# Substitutions at the interface between a minibinder and a DinB-like protein

The binder covers a largely helical surface of a DinB-like domain-containing protein from an Anaerolineales bacterium. A helix bearing aromatic, aliphatic and very small side chains runs through the site, flanked by an aspartate-rich loop and a short strand.

Target sequence: MESLSIFQGNRGYIERVIGSLSDEQMLAMSDGFDNNIAWNLGHLIVVQQSLIYRLSGLDTLTSRTHVAQFSPGTSPADWKKSPNMAELRSLLTESTKKATADAQARVFETAVYTPYTTTTNFDLPTFADAINFNLYHEGLHFGAIMALRNLVK

Starting sequence of the 66-residue, three-helix binder: MILTREEIEEEFERLVREVRKSKDLAKAFQLFASNAFGIYQQLLEATGSTKEAARFYNRLLRLFDI

The two are predicted to dock like this:
């Protein structure tokens, strides 16, 4: 359960940083970055739901709108509408709580995981690989959020 | 001691290859994550430009798309 503890800790840091930022700051585009804080937040949530839930044949918390706005290859420049920020902030909390509860209830142990290779050729043959990749991936996007935070303050 | 932009980018590519080759993915990802933000900071120091350092981060994020 070390991976769950790391996940919860990282999500706690993300929540604290996001909690200090206005919606305007989260949606701001900073020079040199292809995205913004809101995109990085939505992206890490959409990817966690995909790697952990969708690959396990389980329902995700993310809507088709979330996927359209935040999936790999998307950008705030292509948004037809700004994200619903209250919904996005709530989704961070909800996805953290649900993943924690499902891990504690051993939901993933009876699920049927589908091996996956990322578009950048990282092999994720087991659920444990998907967990480890997601922990790293959330850390990378949290790093981007921190860098962007320094630019919008 | 300040590495050149090219030396920093070479170090980044080396770390990517190390992560992809590792049999212990948790350890490999931890090592890379520990170095990746440092690479951003070194680029910021070497160039004096948040814009240039940000472009590195854009590349980094794209390399780990799913």
């Amino acid at each position: 359960m070390e991976s769950l503890s790391i996940f919860q800790g990282n999500r706690g840091y993300i929540e604290r940083v996001i909690g200090s930022l206005s919606d305007e700051q989260m949606l701001a585009m900073s020079d040199g970055f292809d995205n913004n804080i809101a995109w990085n937040l939505g992206h890490l949530i959409v990817v966690q739901q995909s790697l952990i839930y969708r690959l396990s044949g389980l329902d995700t918390l993310t809507s088709r709108t979330h996927v359209a706005q935040f999936s790999p290859g998307t950008s705030p420049a292509d948004w037809k509408k700004s994200p619903n920020m209250a919904e996005l902030r709530s989704l961070l909390t909800e996805s953290t709580k649900k993943a924690t509860a499902d891990a504690q209830a051993r939901v993933f142990e009876t699920a049927v995981y589908t091996p996956y290779t990322t578009t950048t050729n990282f092999d994720l043959p087991t659920f444990a690989d998907a967990i480890n990749f997601n922990l790293y991936h959330e850390g990378l996007h949290f790093g981007a959020i921190m860098a962007l935070r320094n630019l919008v303050k | 001691m300040i590495l050149t932009r090219e030396e920093i980018e070479e170090e980044f590519e080396r770390l990517v290859r190390e992560v992809r080759k590792s049999k212990d993915l948790a350890k490999a990802f931890q090592l890379f994550a520990s170095n990746a933000f440092g690479i951003y900071q070194q680029l910021l120091e070497a160039t004096g430009s948040t814009k240039e350092a940000a472009r590195f981060y854009n590349r980094l994020l794209r390399l780990f798309d799913i």

All complexes described here are computed models, and the effects on binding are predicted from them rather than measured. Each variant is compared with the parent sequence, the best design up to that point, and its substitutions are carried forward only where stated. Substitutions always refer to the binder.

## The C-terminus, the aromatic patch and the acidic loop

A54R with I66V is predicted to impair binding. In the parent, A54 on helix 3 lies against target G32 and F33, while terminal I66 contacts target V47, L51, T118 and F133. Arginine may crowd the first site and valine underfill the second, but the variant cannot be placed reliably.

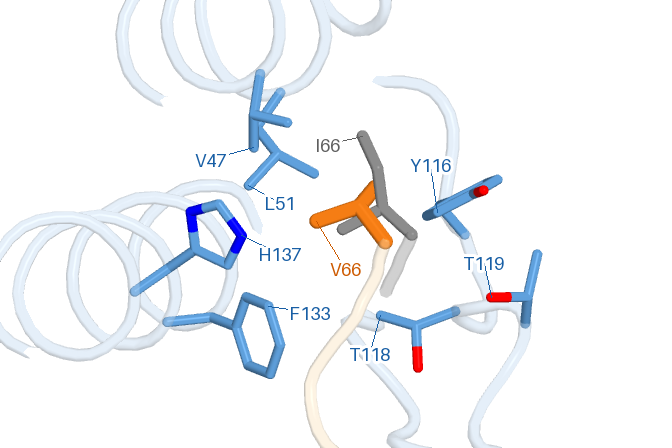
I66V is shown with the old side chain in gray, the new one in orange and target residues, including V47, L51 and F133, in blue. In every panel, a dashed line is a polar contact in that particular model; the description keeps to bonds found in a majority of the models.

The pair F29W and K51G is also expected to impair binding. F29 on helix 2 meets the target's aromatic patch of F122, F133 and Y136, and K51 on helix 3 touches target D31 and G32. The new arrangement is uncertain; tryptophan could be too bulky, or glycine could destabilize the helix.

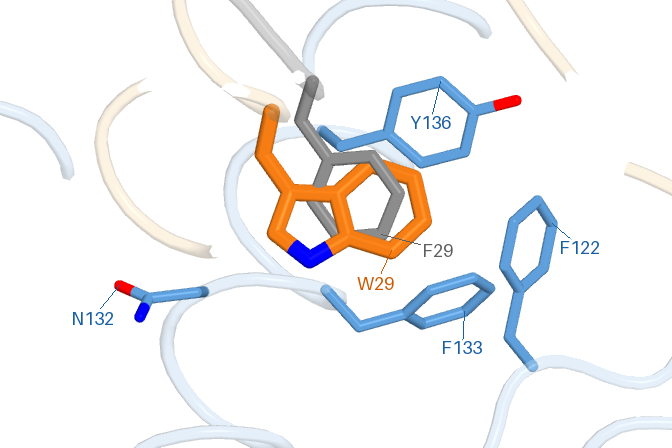
F29W is shown beside target F122, N132, F133 and Y136.

Together, L25G and N58Q are predicted to improve binding greatly. Position 25, on helix 2, only grazes the target before and after. On helix 3, Q58 keeps the hydrogen bonds to the backbone of target G32 and D34, though not the one to the D34 side chain. The binder shifts, bringing its A28 onto target F122 and its F29 onto target H137 and L140, while its R20 releases target T120. The longer amide may hold the loop while permitting this shift, although neither substitution is tested alone. Both enter the parent sequence.

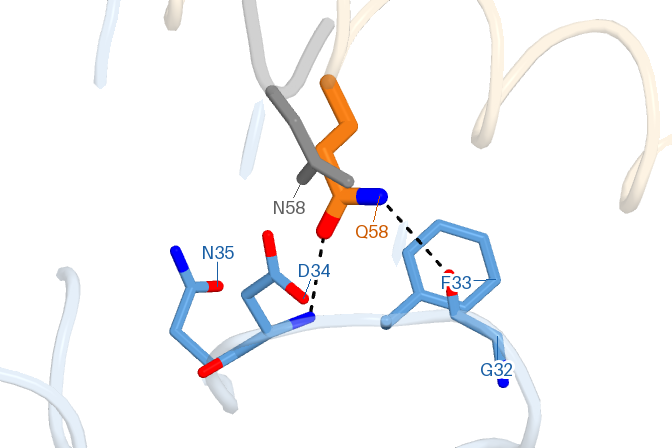
N58Q is shown with target G32, F33, D34 and N35.

## Along the target's central helix

Combining A26Y with A36I, both on helix 2, strongly impairs predicted binding. The alanines scarcely reach the target, whereas Y26 contacts target N132 and I36 contacts target L140. However, binder Q58 loses its hydrogen bond to target G32 and binder I66 leaves target T118, suggesting that the added bulk disturbs the fit elsewhere.

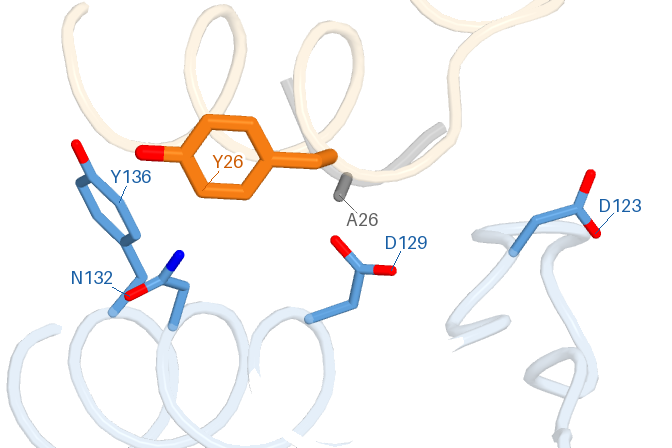
A26Y appears with target D123, D129, N132 and Y136.

For Y40R with K51F, the prediction is a large impairment. Y40 on helix 2 rests on target A147 and hydrogen-bonds to target N150, while arginine finds no stable partner. F51 keeps the lysine's contact with target F33 and adds target L151, but binder F37 leaves target G143 and M146. The gains apparently cannot offset a looser helix 2.

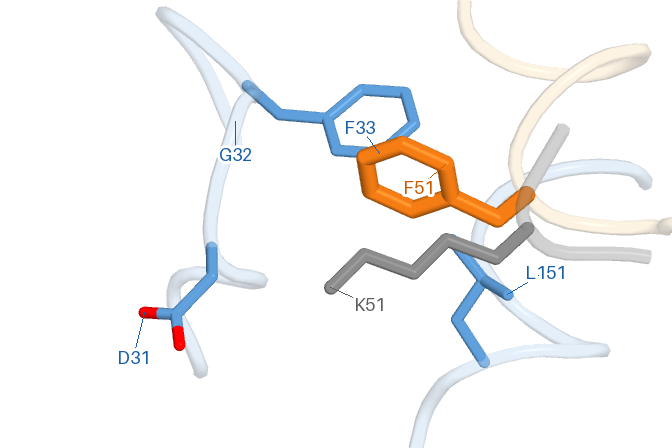
K51F appears with target D31, G32, F33 and L151.

A54V plus F64Y is predicted to impair binding severely. A54 now sits against target F33 and A147, and F64, at the end of helix 3, lies on target F122. Branched valine or the added hydroxyl may suit these nonpolar sites poorly, though no dependable model of the complex emerges.

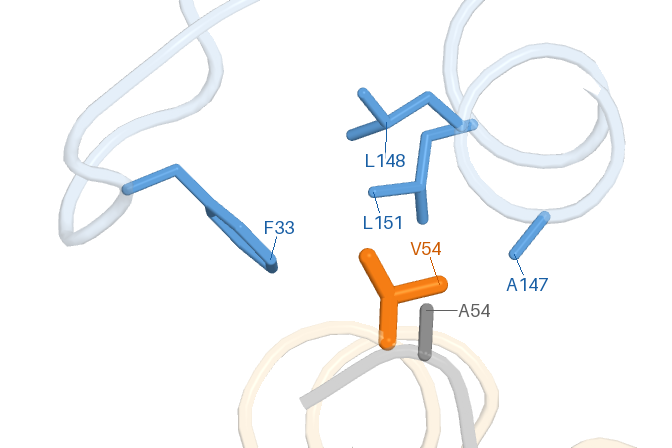
A54V is drawn among target F33, A147, L148 and L151.

A large impairment is likewise computed for G25V with I66W. G25 skims target F122 and D123, and I66 nestles among target V47, T118, F133 and H137. Both replacements add volume, so crowding is plausible, but the new contacts are unresolved.

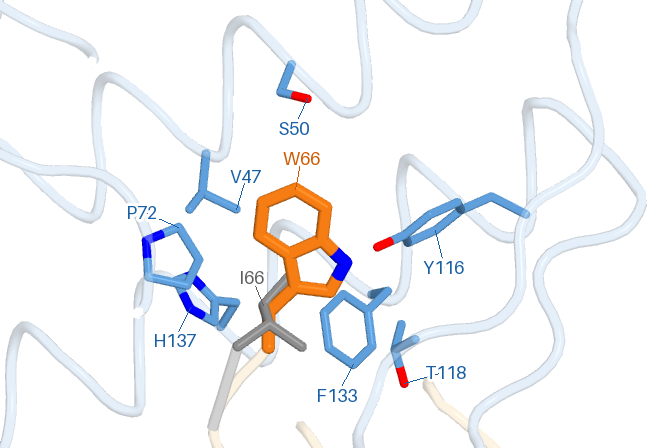
I66W is drawn with target residues including V47, T118, F133 and H137.

The variant carrying Q30F and A54S is expected to bind far more weakly. Q30 on helix 2 lies against target Y136, and A54 offers a methyl group to target F33 and A147. Serine may bury an unpaired hydroxyl, or phenylalanine may obstruct the tyrosine; the model is too uncertain to distinguish these.

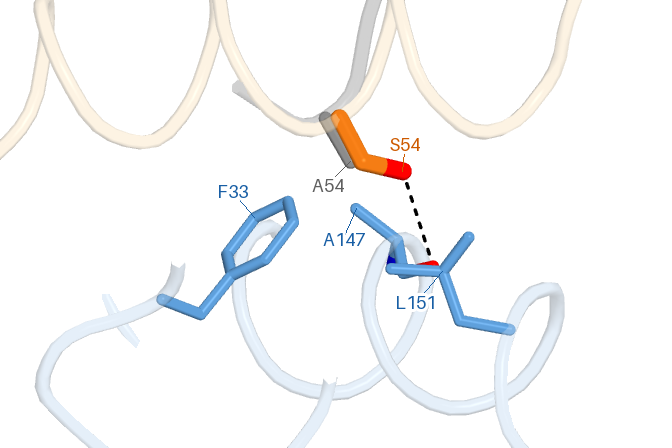
A54S is shown near target F33, A147 and L151.

## The aromatic patch and adjoining helix face

F29I and F64M together are predicted to impair binding sharply. In the parent, F29 spans target F122, F133, Y136, H137 and L140, and F64 also touches target F122. Removing both rings may dismantle a shared aromatic cluster, although the variant's position is poorly defined.

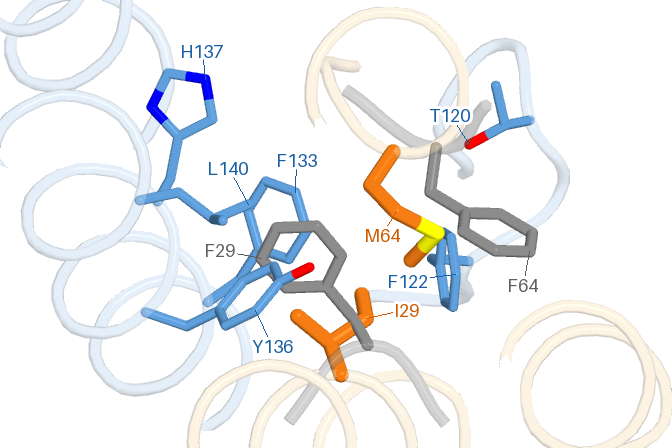
F29I and F64M are shown with target residues including F122, F133 and Y136.

Predicted binding also falls steeply with F29L and F37K. Of the phenylalanine's partners, L29 retains only target Y136. Further along helix 2, K37 loses the contacts that F37 makes with target G143 and M146, a nonpolar surface probably ill suited to a charge. Binder Q58 also gives up its hydrogen bonds to the target backbone.

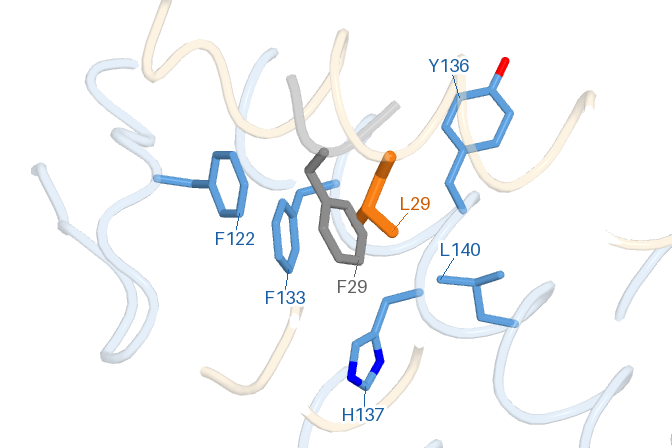
F29L appears among target F122, F133, Y136, H137 and L140.

A26L with F29D is modelled as greatly impairing binding. A26 lies just within reach of target D123 and D129, and F29 occupies the aromatic patch. No reliable arrangement is found, but burying a carboxylate in that patch would probably be costly.

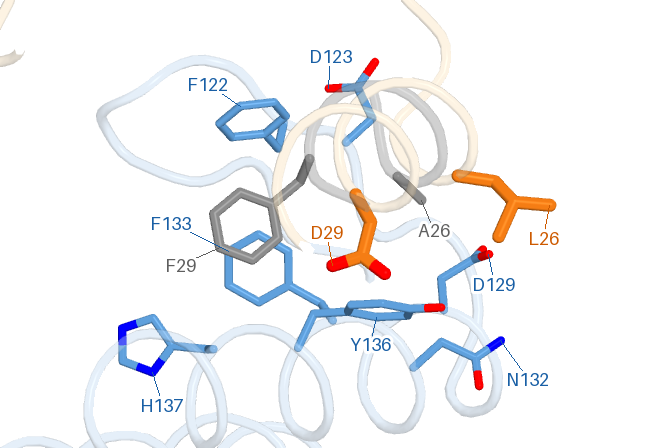
F29D and A26L are overlaid on the parent's pose, near target F122, D129, F133 and Y136.

Introducing A28L and Y57E is predicted to impair binding heavily. A28 on helix 2 touches target F122, while Y57 on helix 3 covers target G143 and A144 and hydrogen-bonds to the backbone of target L140. Such small residues leave a flat surface that likely suits a ring better than glutamate, though the variant's own contacts are uncertain.

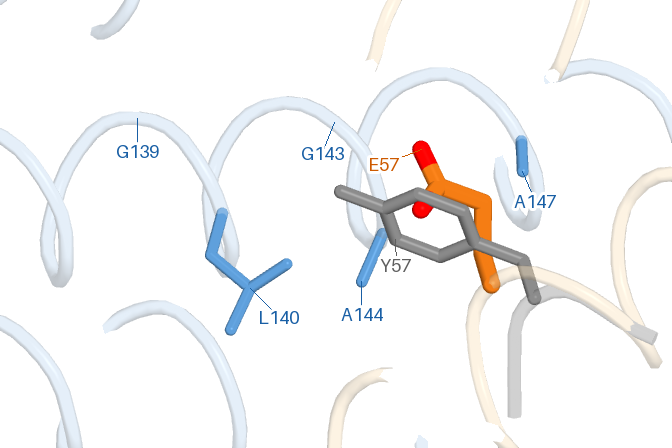
Y57E is drawn with target G139, L140, G143, A144 and A147.

## The histidines, the strand and the acidic loop

Q58N, a reversion, combined with I66N strongly impairs predicted binding. N58 hydrogen-bonds to target N35 in place of the backbone of target G32 and D34. N66 abandons the isoleucine's largely hydrophobic site and only brushes target T119, while binder A28 and F29 both leave target F122. Either the shorter amide or the polar terminus could be responsible.

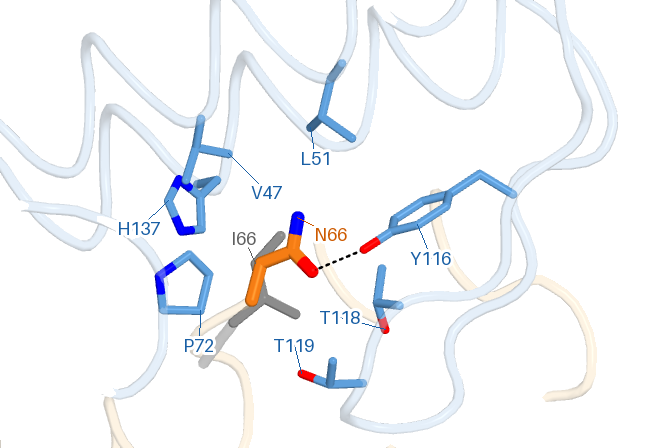
I66N is shown with target residues including V47, T118, T119 and H137.

With F32W and D65E, binding is expected to be much weaker. Binder F32, on helix 2, contacts target L140, and D65 in the tail hydrogen-bonds to target H137 and H141. Both substitutions preserve chemical character but add size, which may spoil the fit; the complex is too poorly defined to confirm this.

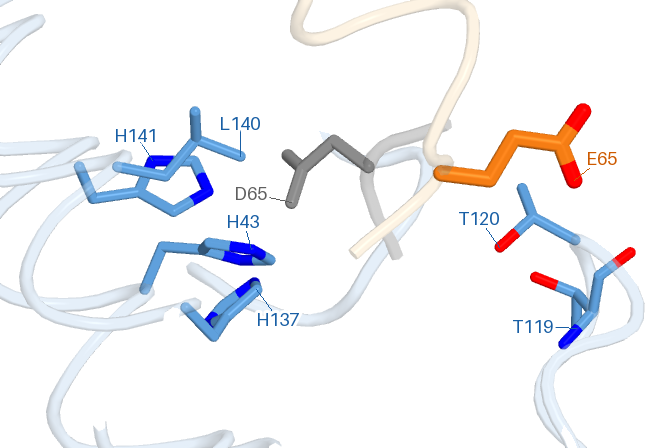
D65E is overlaid on the parent's pose, near target H43, T120, H137 and H141.

G25Y paired with A54F is predicted to impair binding severely. Large rings replace very small residues, one beside target F122 and D123 and the other against target F33 and A147. They may prevent close approach, although no trustworthy placement is obtained.

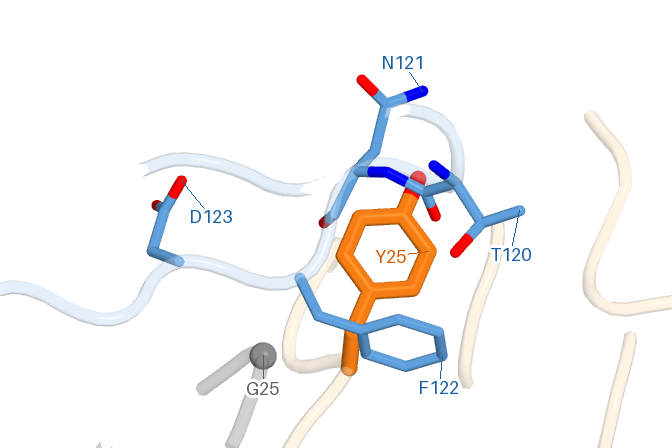
G25Y is overlaid on the parent's pose, beside target T120, N121, F122 and D123.

A28F and R55L together produce a large predicted impairment. F28 extends beyond the alanine's partner, target F122, to target F133 and Y136, but binder F29 loses target F122 and binder F37 loses target G143 and M146. On helix 3, L55 stays against target F33 without the arginine's hydrogen bond to target G32. The new ring may compete with its neighbor and displace helix 2.

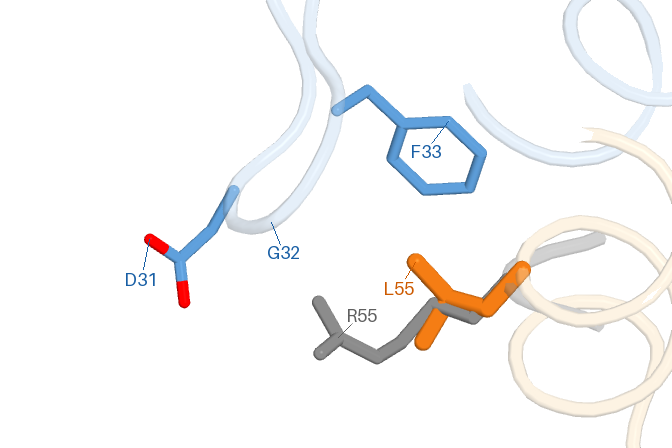
R55L appears beside target D31, G32 and F33.

F29M and R55M together are predicted to improve binding. M29 keeps target F133, Y136 and H137 while releasing target F122 and L140, and M55 stays on target F33 without the hydrogen bond to target G32. Binder K23 and G25 gain backbone-to-backbone hydrogen bonds with target D123, and binder K51 gains a bond to the backbone of target D31. Flexible, unbranched methionine may let the binder settle against the strand and loop, though the two contributions cannot be separated. This variant becomes the parent.

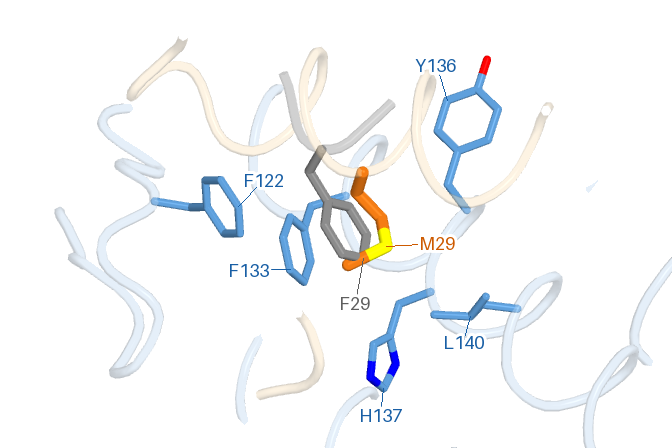
F29M is drawn among target F122, F133, Y136, H137 and L140.

F32L with D65H also improves predicted binding. L32 makes only marginal contact with target L140, where the phenylalanine rests, whereas H65 lies against target T120, which the aspartate hardly reaches in this parent. Binder K51 gains target L151, and binder Q58 gains a hydrogen bond to the backbone of target N35. Less bulk or the removal of a charge may ease the fit, and both substitutions are retained.

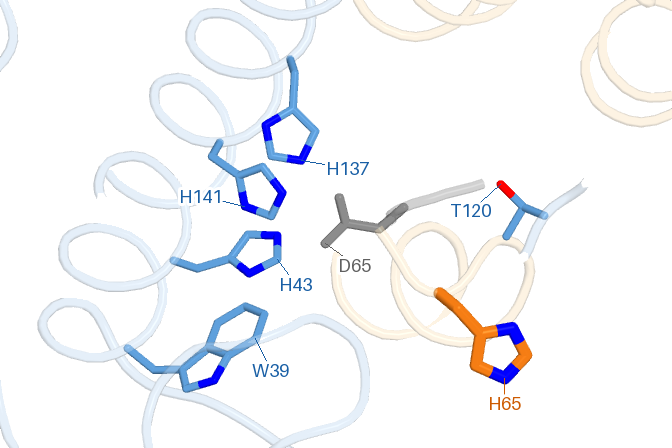
D65H is shown with target W39, H43, T120, H137 and H141.

S34F with L61M leaves predicted binding essentially unchanged. On helix 2, F34 reaches target Y136, where serine has no lasting contact, and on helix 3, M61 touches target H141 just as leucine does. The contacts do not explain why the added packing brings no benefit, and the parent is kept.

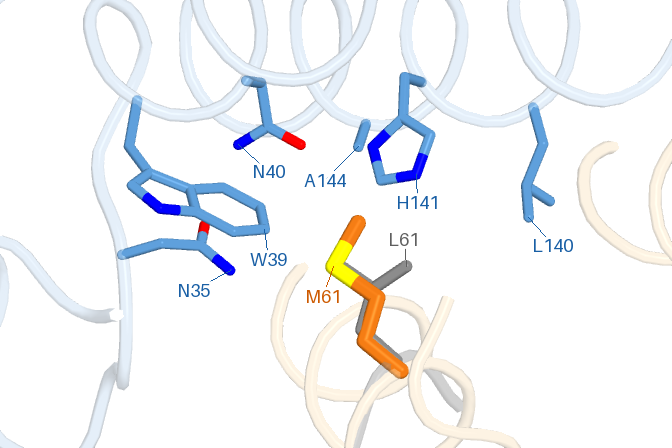
L61M appears with target residues including W39, L140, H141 and A144.

## The interface as a whole

The best design carries L25G, F29M, F32L, R55M, N58Q and D65H, and is predicted to bind far better than the starting sequence.

Final sequence: MILTREEIEEEFERLVREVRKSKDGAKAMQLLASNAFGIYQQLLEATGSTKEAAMFYQRLLRLFHI

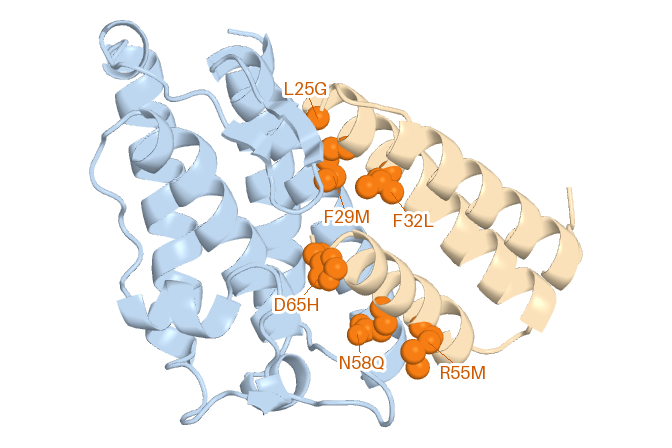
The final complex is shown with the target in pale blue, the binder in pale orange and the side chains that differ from the start as orange spheres.

Because substitutions come in pairs, preferences at single positions remain inferences. At the target's aromatic patch, the predictions favor methionine or phenylalanine at binder position 29, with small residues at 25, 26 and 28, where the binder backbone approaches target D123. Along the central helix they favor rings at binder 37, 40 and 57 over target G143, A144 and A147. At the acidic loop they favor alanine at 54 and methionine at 55 against target F33, and glutamine at 58 bonding to the target backbone; binder R62, never varied, forms a salt bridge with target D34. In the tail they favor histidine at 65, introduced alongside leucine at 32, and isoleucine at 66.

The predictions disfavor charges in place of the binder's rings at 29, 37, 40 and 57, anything larger than alanine at 54, and a smaller, bulkier or polar replacement for I66. They also disfavor extra bulk near the start of helix 2, where new local contacts come with losses elsewhere in the interface.